Biochemist: What is the target, and where does the binder sit?

Structural biologist: It is an acylphosphatase from Raineyella. A nanobody covers the end of a helix, the following loop and an adjacent strand. All structures and outcomes here are computed, and no experiment confirms them.

Biochemist: These are the sequences, each numbered sequentially rather than by an antibody scheme.

Target: MTDTSLEELHAVVHGHVQGVGFRFWTERQAAQLGLVGWVANRSNGTVEILAQGTHEQVVELLRKLKSPMTPGAVEFLDREIRTPTQRYHSFDISY

Starting nanobody, our first reference: QVQLVESGGGSVQAGGSLRLSCAASGSISSISMYGWFRQAPGKEREGVAALDVGDGDTYYANSVKGRFTVSLDNAKNTVYLQMNSLKPEDTALYYCAAYELDDGDTYRIELNVYWGQGTQVTVSA

Co-folded model of the target and the binder:
């Protein structure tokens, strides 16, 4: 089994997504899926996410981000699935 | 243009069951997900269950997992919420929502959300 299956989701989430528990919810979903990386509030009102795992884990987080189960109200999100350039060891809320 | 009409709400004793329906009409071919939400007096609206139209995957709030089941009848364009083992804390106004995702070849995914008017569920101790 090789690490060549490791993928990285980079997403920027727009909408009413700060101050509504979105980062905590994201961390919980990522932990349940076995993903590593981070989620952070940004000064322009967005939430930025970087999540690393298998393709299946990464795609599942993206599906959850597009779902009605998110806190607040997602209006749109920008996303990219790519090959990681560095590795993380846990999923953390970054400030 | 998507219209959602909920039905099936009512009053039931704790431990009972109800089945909610949400009939979808209009431009529904672009709907990617349906969701059920609820709002109790004095609380924020919360997501209860969701269903992905494409692959049938389902999602549940922890408070209802194992008790509620969401399903879709594609022929009738109707989403159901089967609610079993109801508790007084399940008392709320229940809403259906439909999510239209613009997820073509672009980097950006846009979400348009359509809401029904809600159906009341009341669970007596």
């Amino acid at each position: 089994m090789t690490d060549t299956s490791l993928e990285e989701l980079h997403a920027v989430v727009h909408g009413h997504v700060q101050g509504v528990g979105f980062r905590f919810w994201t961390e919980r979903q990522a932990a349940q899926l076995g993903l590593v990386g981070w989620v952070a509030n940004r000064s322009n009102g967005t939430v930025e996410i970087l999540a690393q795992g298998t393709h299946e884990q990464v795609v599942e987080l993206l599906r959850k981000l597009k779902s009605p189960m998110t806190p607040g109200a997602v209006e749109f999100l920008d996303r990219e699935i790519r090959t990681p350039t560095q590795r993380y060891h846990s999923f953390d809320i970054s400030y | 243009q998507v219209q959602l009409v909920e039905s099936g709400g009512g009053s039931v004793q704790a431990g009972g069951s109800l089945r909610l329906s949400c009939a979808a009409s209009g431009s529904i071919s672009s709907i990617s997900m349906y969701g059920w939400f609820r709002q109790a007096p004095g609380k924020e609206r919360e997501g209860v269950a969701a269903l992905d139209v494409g692959d049938g995957d389902t999602y549940y709030a922890n408070s209802v997992k194992g008790r509620f089941t969401v399903s879709l009848d594609n022929a009738k364009n109707t989403v159901y919420l089967q609610m079993n083992s109801l508790k007084p804390e399940d008392t709320a106004l229940y809403y259906c929502a439909a999510y239209e995702l613009d997820d073509g070849d672009t980097y950006r995914i846009e979400l348009n959300v359509y809401w029904g008017q809600g159906t009341q569920v009341t669970v007596s101790a």

What does valine in place of the binder's Ile109, in CDR3, do?

Structural biologist: It is predicted to be tolerated, and the reference stands. Both residues lie against the target's Lys66, Leu77 and Arg79 and share a backbone hydrogen bond with Leu77, so the extra carbon seems dispensable.

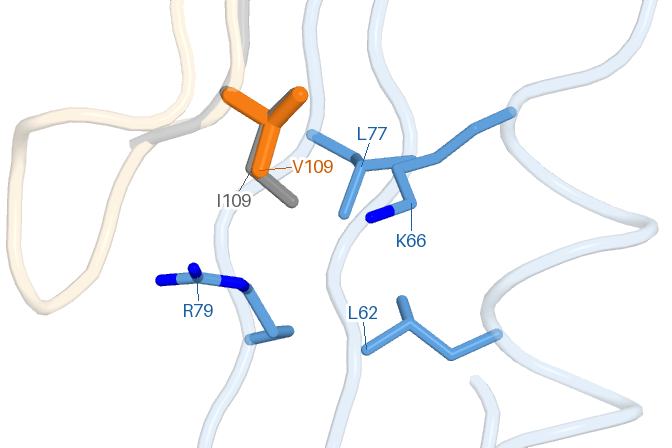
Valine in place of Ile109 near Lys66, Leu77 and Arg79, with the old side chain gray, the new one orange and target residues blue. Dashes in these pictures mark polar contacts in a single prediction; the text counts only contacts that most of the models share.

Biochemist: And valine in place of Ile31, in CDR1?

Structural biologist: The candidate ranks about the same and is not kept. Neither side chain makes lasting contact with the target.

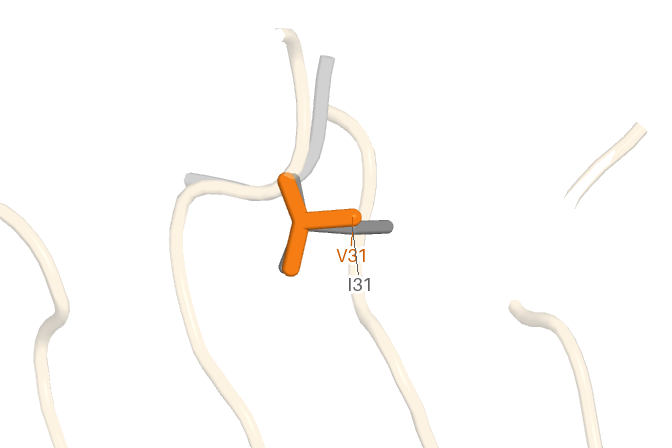
Valine in place of Ile31, with no target residue near enough to draw.

Biochemist: What about tyrosine in place of Thr106, valine in place of Ile109 and histidine in place of Leu111, all in CDR3?

Structural biologist: That candidate ranks worse and cannot be placed reliably. In the reference, these positions hydrogen-bond to the target's strand at Arg79, Leu77 and Glu75. Valine alone is tolerated, so suspicion falls on the other two replacements or the combination.

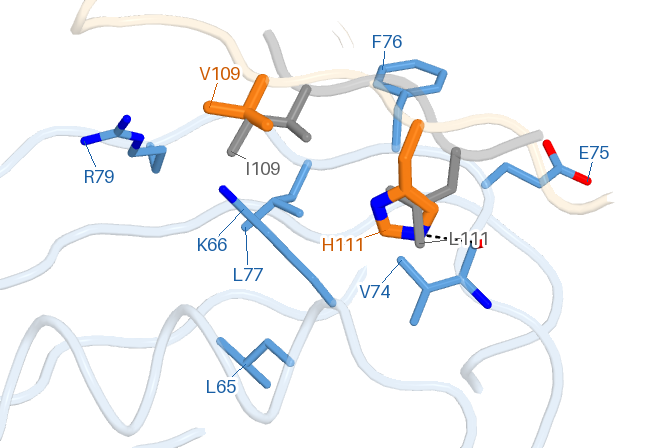
Valine in place of Ile109 and histidine in place of Leu111, near target Lys66, Val74, Glu75 and Leu77.

Biochemist: Leucine in place of Tyr99, also in CDR3?

Structural biologist: This is predicted to be advantageous and becomes the reference. Tyrosine rests on the target's Pro68, whereas leucine meets Ser67. A smaller side chain may fit this loop more comfortably.

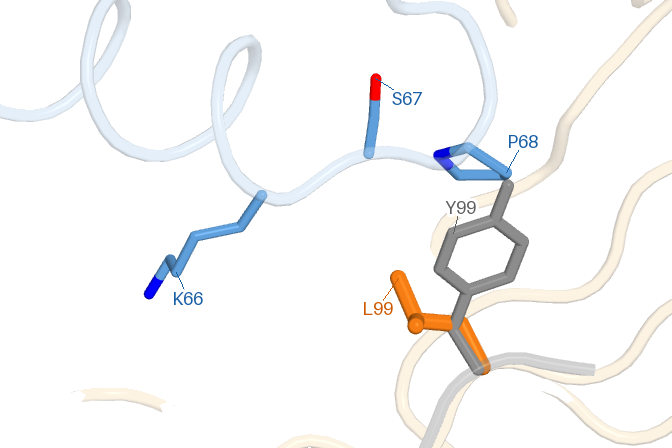
Leucine in place of Tyr99, beside target Lys66, Ser67 and Pro68.

Biochemist: How does phenylalanine in place of Met33, in CDR1, fare?

Structural biologist: The modelled interaction gets stronger, so it is carried forward. Like methionine, it touches the target's Ser67 and Pro68, but a flat ring plausibly suits proline better. The binder's Leu99 now also reaches Pro68, and Leu111 rests against Glu75.

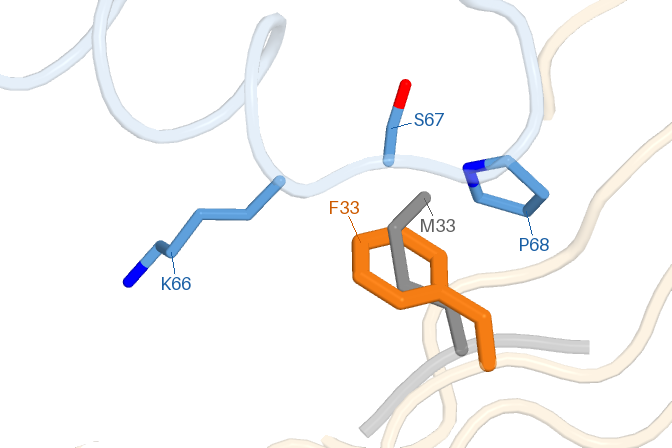
Phenylalanine in place of Met33, beside target Lys66, Ser67 and Pro68.

Biochemist: Lysine in place of Leu111?

Structural biologist: It is predicted to destabilize the complex severely, and no dependable binding arrangement emerges. Leucine sits against the target's Lys66, Val74 and Glu75. A positive charge probably fits poorly between a greasy valine and another lysine.

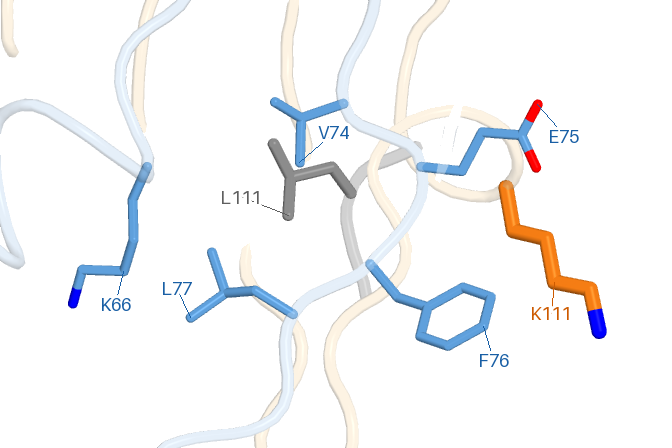
Lysine in place of Leu111, overlaid on the earlier design's pose near target Lys66, Val74 and Glu75.

Biochemist: What happens with leucine in place of Ile109?

Structural biologist: We expect a weaker binder. Leucine keeps the backbone bond and still touches the target's Lys66 and Leu77, but loses Arg79. The binder's Asp103 also loses its salt bridge to Lys66. The two side chains are isomers, which suggests that shape matters.

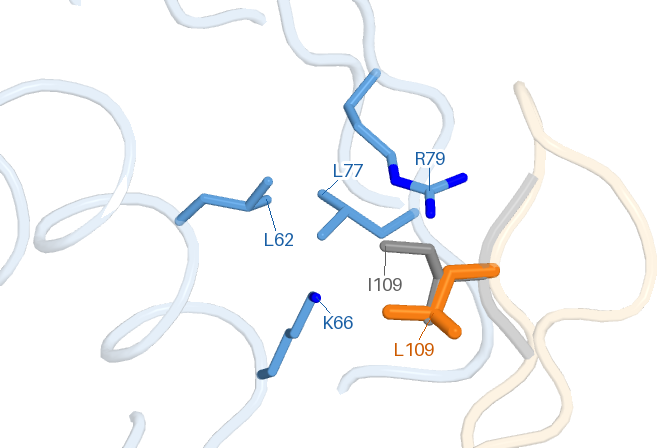
Leucine in place of Ile109, among target Leu62, Lys66, Leu77 and Arg79.

Biochemist: And glutamine in place of Ile109?

Structural biologist: The modelled interaction gets weaker. Glutamine adds hydrogen bonds to the target's Lys66 and Arg79, but its side chain no longer rests on Leu77, and the Asp103 salt bridge to Lys66 disappears again. Isoleucine and valine both branch right next to the backbone, a shape that favors strands and may explain the preference.

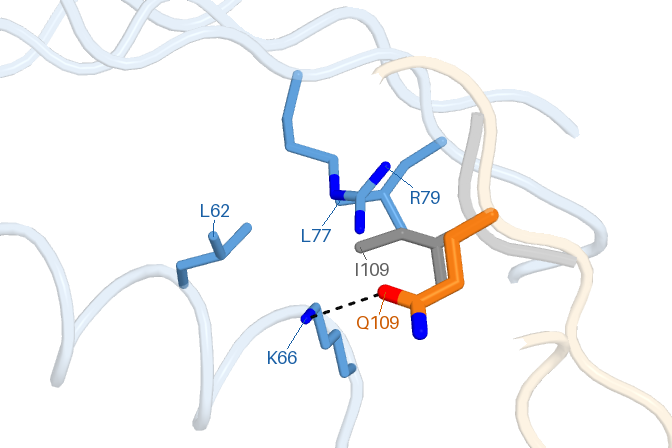
Glutamine in place of Ile109, among target Leu62, Lys66, Leu77 and Arg79.

Biochemist: Glutamine in place of Leu99?

Structural biologist: That is predicted to be tolerated, though leucine stays. Glutamine keeps the contact with the target's Pro68 and trades Ser67 for a hydrogen bond to the Lys66 backbone, while the binder's Asp103 gains a salt bridge to Arg79. This position apparently accepts a medium-sized residue, polar or not.

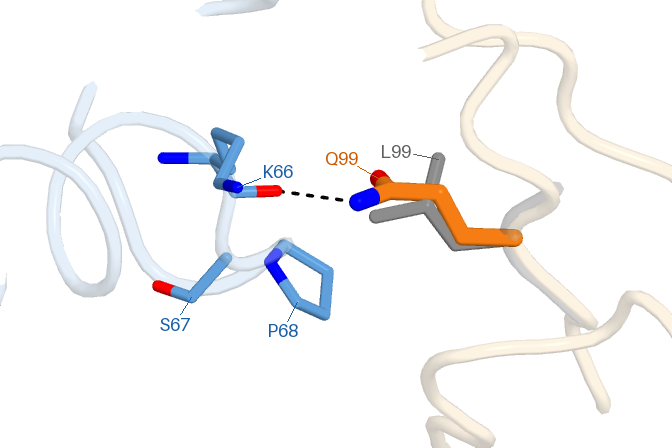
Glutamine in place of Leu99, beside target Lys66, Ser67 and Pro68.

Biochemist: What about glutamate in place of Phe33?

Structural biologist: It ranks far worse, with no trustworthy placement on the target. The ring covers the target's Ser67 and Pro68, and a carboxylate is probably a poor substitute against nonpolar proline.

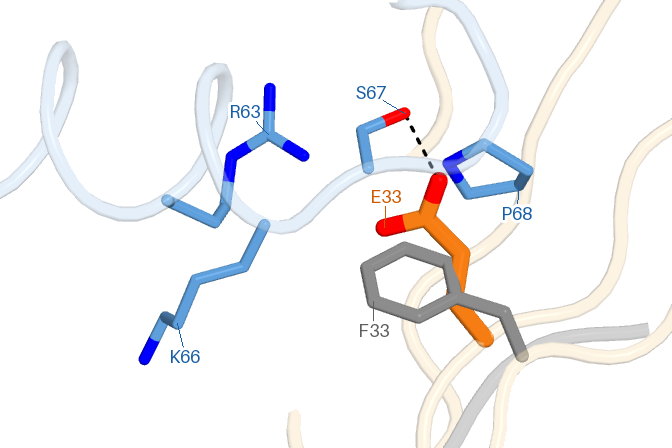
Glutamate in place of Phe33, with target Arg63, Lys66, Ser67 and Pro68.

Biochemist: Valine in place of Leu101, in CDR3?

Structural biologist: The ranking is essentially unchanged, so the reference remains. Either residue leans on the target's Lys66. The binder's Leu111 loses its side-chain contact with Glu75, at no evident cost.

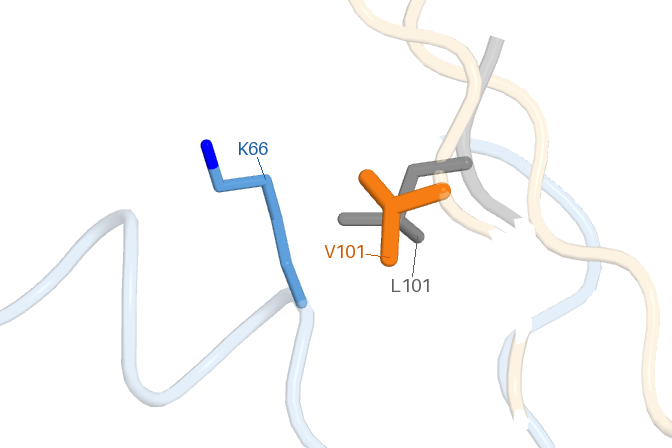
Valine in place of Leu101, beside target Lys66.

Biochemist: And isoleucine in place of Leu111?

Structural biologist: It is expected to be a much stronger binder and becomes the reference. Isoleucine keeps the target's Lys66 and Val74 and the backbone bond to Glu75, though it otherwise leaves Glu75. The binder's Tyr59, in CDR2, gains a hydrogen bond to Glu60. These shifts hardly explain so large a gain, but branching near the backbone may steady the strand pairing.

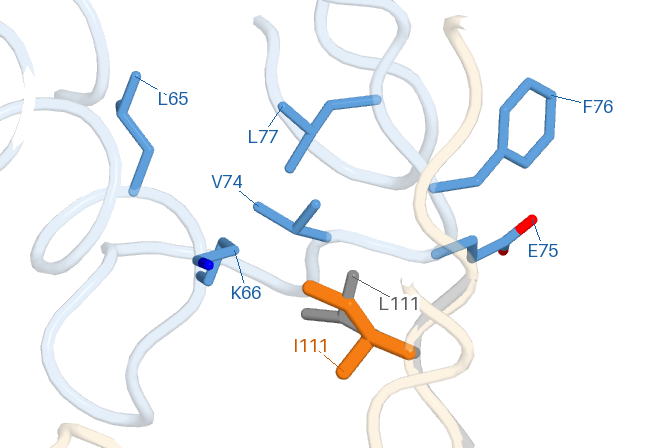
Isoleucine in place of Leu111, near target Leu65, Lys66, Val74 and Glu75.

Biochemist: What about alanine in place of Asp57 in CDR2, with proline in place of Thr106 and threonine in place of Glu110 in CDR3?

Structural biologist: Together they are predicted to stabilize the complex, and all three are kept. Asp57 forms a salt bridge with the target's Arg63 but lies near the like-charged Glu60, whereas alanine only grazes Arg63. Proline preserves the backbone hydrogen bond to Arg79, and residue 110 just brushes Glu75 and Phe76 either way. Less repulsion or a stiffer loop could help, but no single replacement can be credited.

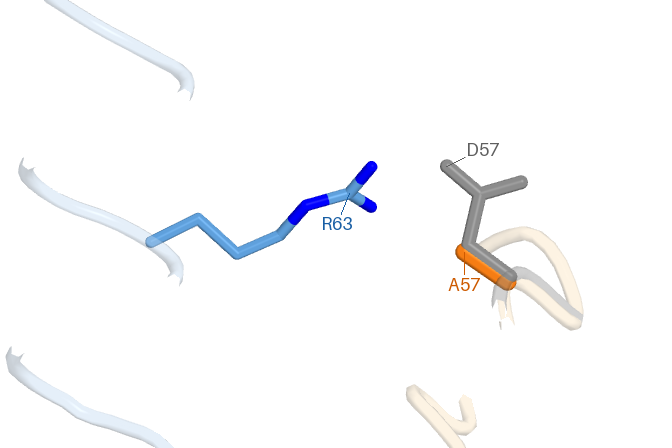
Alanine in place of Asp57, beside target Arg63.

Biochemist: Glutamate in place of Asp52, in CDR2?

Structural biologist: This is predicted to be highly damaging. Aspartate forms a salt bridge with the target's Arg63, which glutamate scarcely reaches. The binder's Phe33 also loses Arg63, and Tyr59 loses Glu60 and Lys64. The charge is the same, so the added length probably upsets a close fit.

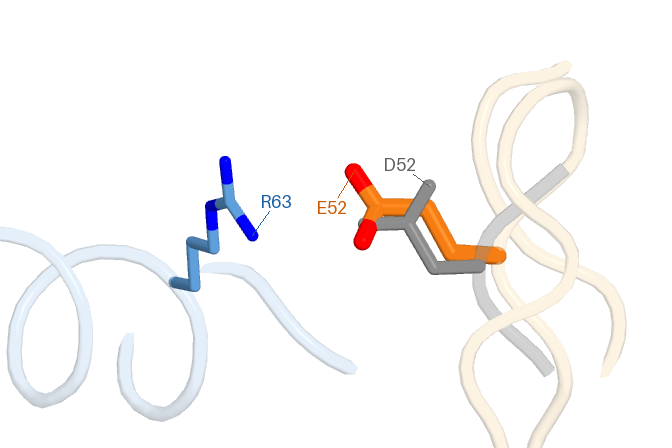
Glutamate in place of Asp52, beside target Arg63.

Biochemist: Aspartate in place of Ala50, also in CDR2?

Structural biologist: The modelled interaction gets far weaker. Alanine nestles against the target's Pro68 and Met69, while aspartate retains only Pro68. The binder's Asp55 loses its salt bridge to Arg63, and Tyr59 leaves Lys64. This nonpolar spot likely resists the charge, the bulk or both.

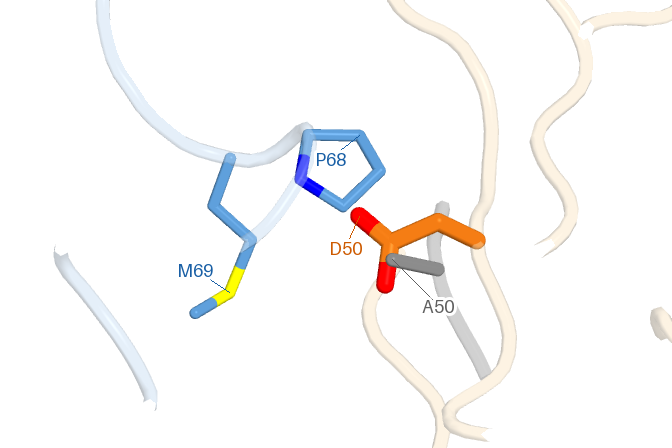
Aspartate in place of Ala50, beside target Pro68 and Met69.

Biochemist: And glutamate in place of Phe33, on the current reference?

Structural biologist: Again it ranks far worse. The ring here spans the target's Arg63, Lys66, Ser67 and Pro68, and glutamate keeps only the last two. The binder's Tyr59 comes to lie against Arg63 but loses Glu60, and both Asp52 and Asp55 lose their salt bridges to Arg63. Another acid may crowd these aspartates while removing useful nonpolar surface.

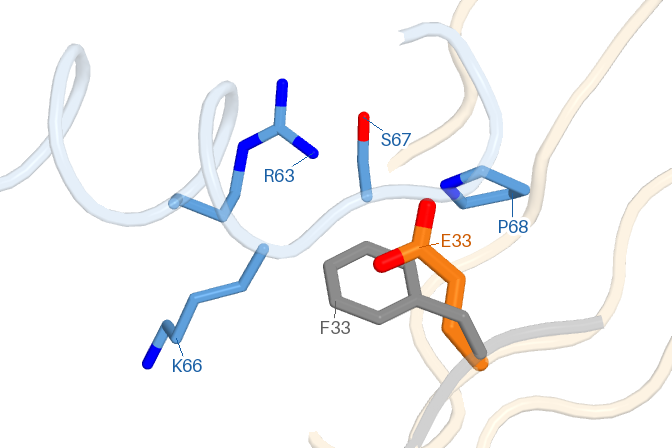
Glutamate in place of Phe33, near target Arg63, Lys66, Ser67 and Pro68.

Biochemist: Which design comes out best overall?

Structural biologist: The one carrying Phe33, Ala57, Leu99, Pro106, Thr110 and Ile111. It ranks far better than the start, and its interface is confidently predicted.

Final nanobody: QVQLVESGGGSVQAGGSLRLSCAASGSISSISFYGWFRQAPGKEREGVAALDVGDGATYYANSVKGRFTVSLDNAKNTVYLQMNSLKPEDTALYYCAALELDDGDPYRITINVYWGQGTQVTVSA

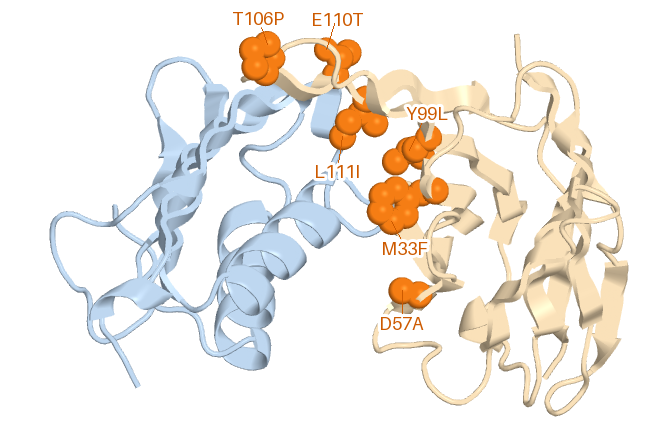
The final complex, with the target pale blue, the binder pale orange and side chains differing from the start as orange spheres.

Biochemist: So what does this target want from a binder?

Structural biologist: The predictions favor a CDR3 whose residues 107, 109 and 111 pair backbone to backbone with the target's Arg79, Leu77 and Glu75. Nonpolar side chains branched near the backbone do best there: isoleucine or valine at 109, isoleucine at 111. Around the target's Pro68, they favor an aromatic ring at binder position 33, a small uncharged residue at 50 and a medium-sized one at 99, with framework Phe37 alongside. On the helix, the binder's Asp52 and Asp55 hold Arg63, and Tyr59 bonds to Glu60. They disfavor acids at binder positions 33 and 50, a longer acid at 52, leucine or glutamine at 109, and lysine at 111.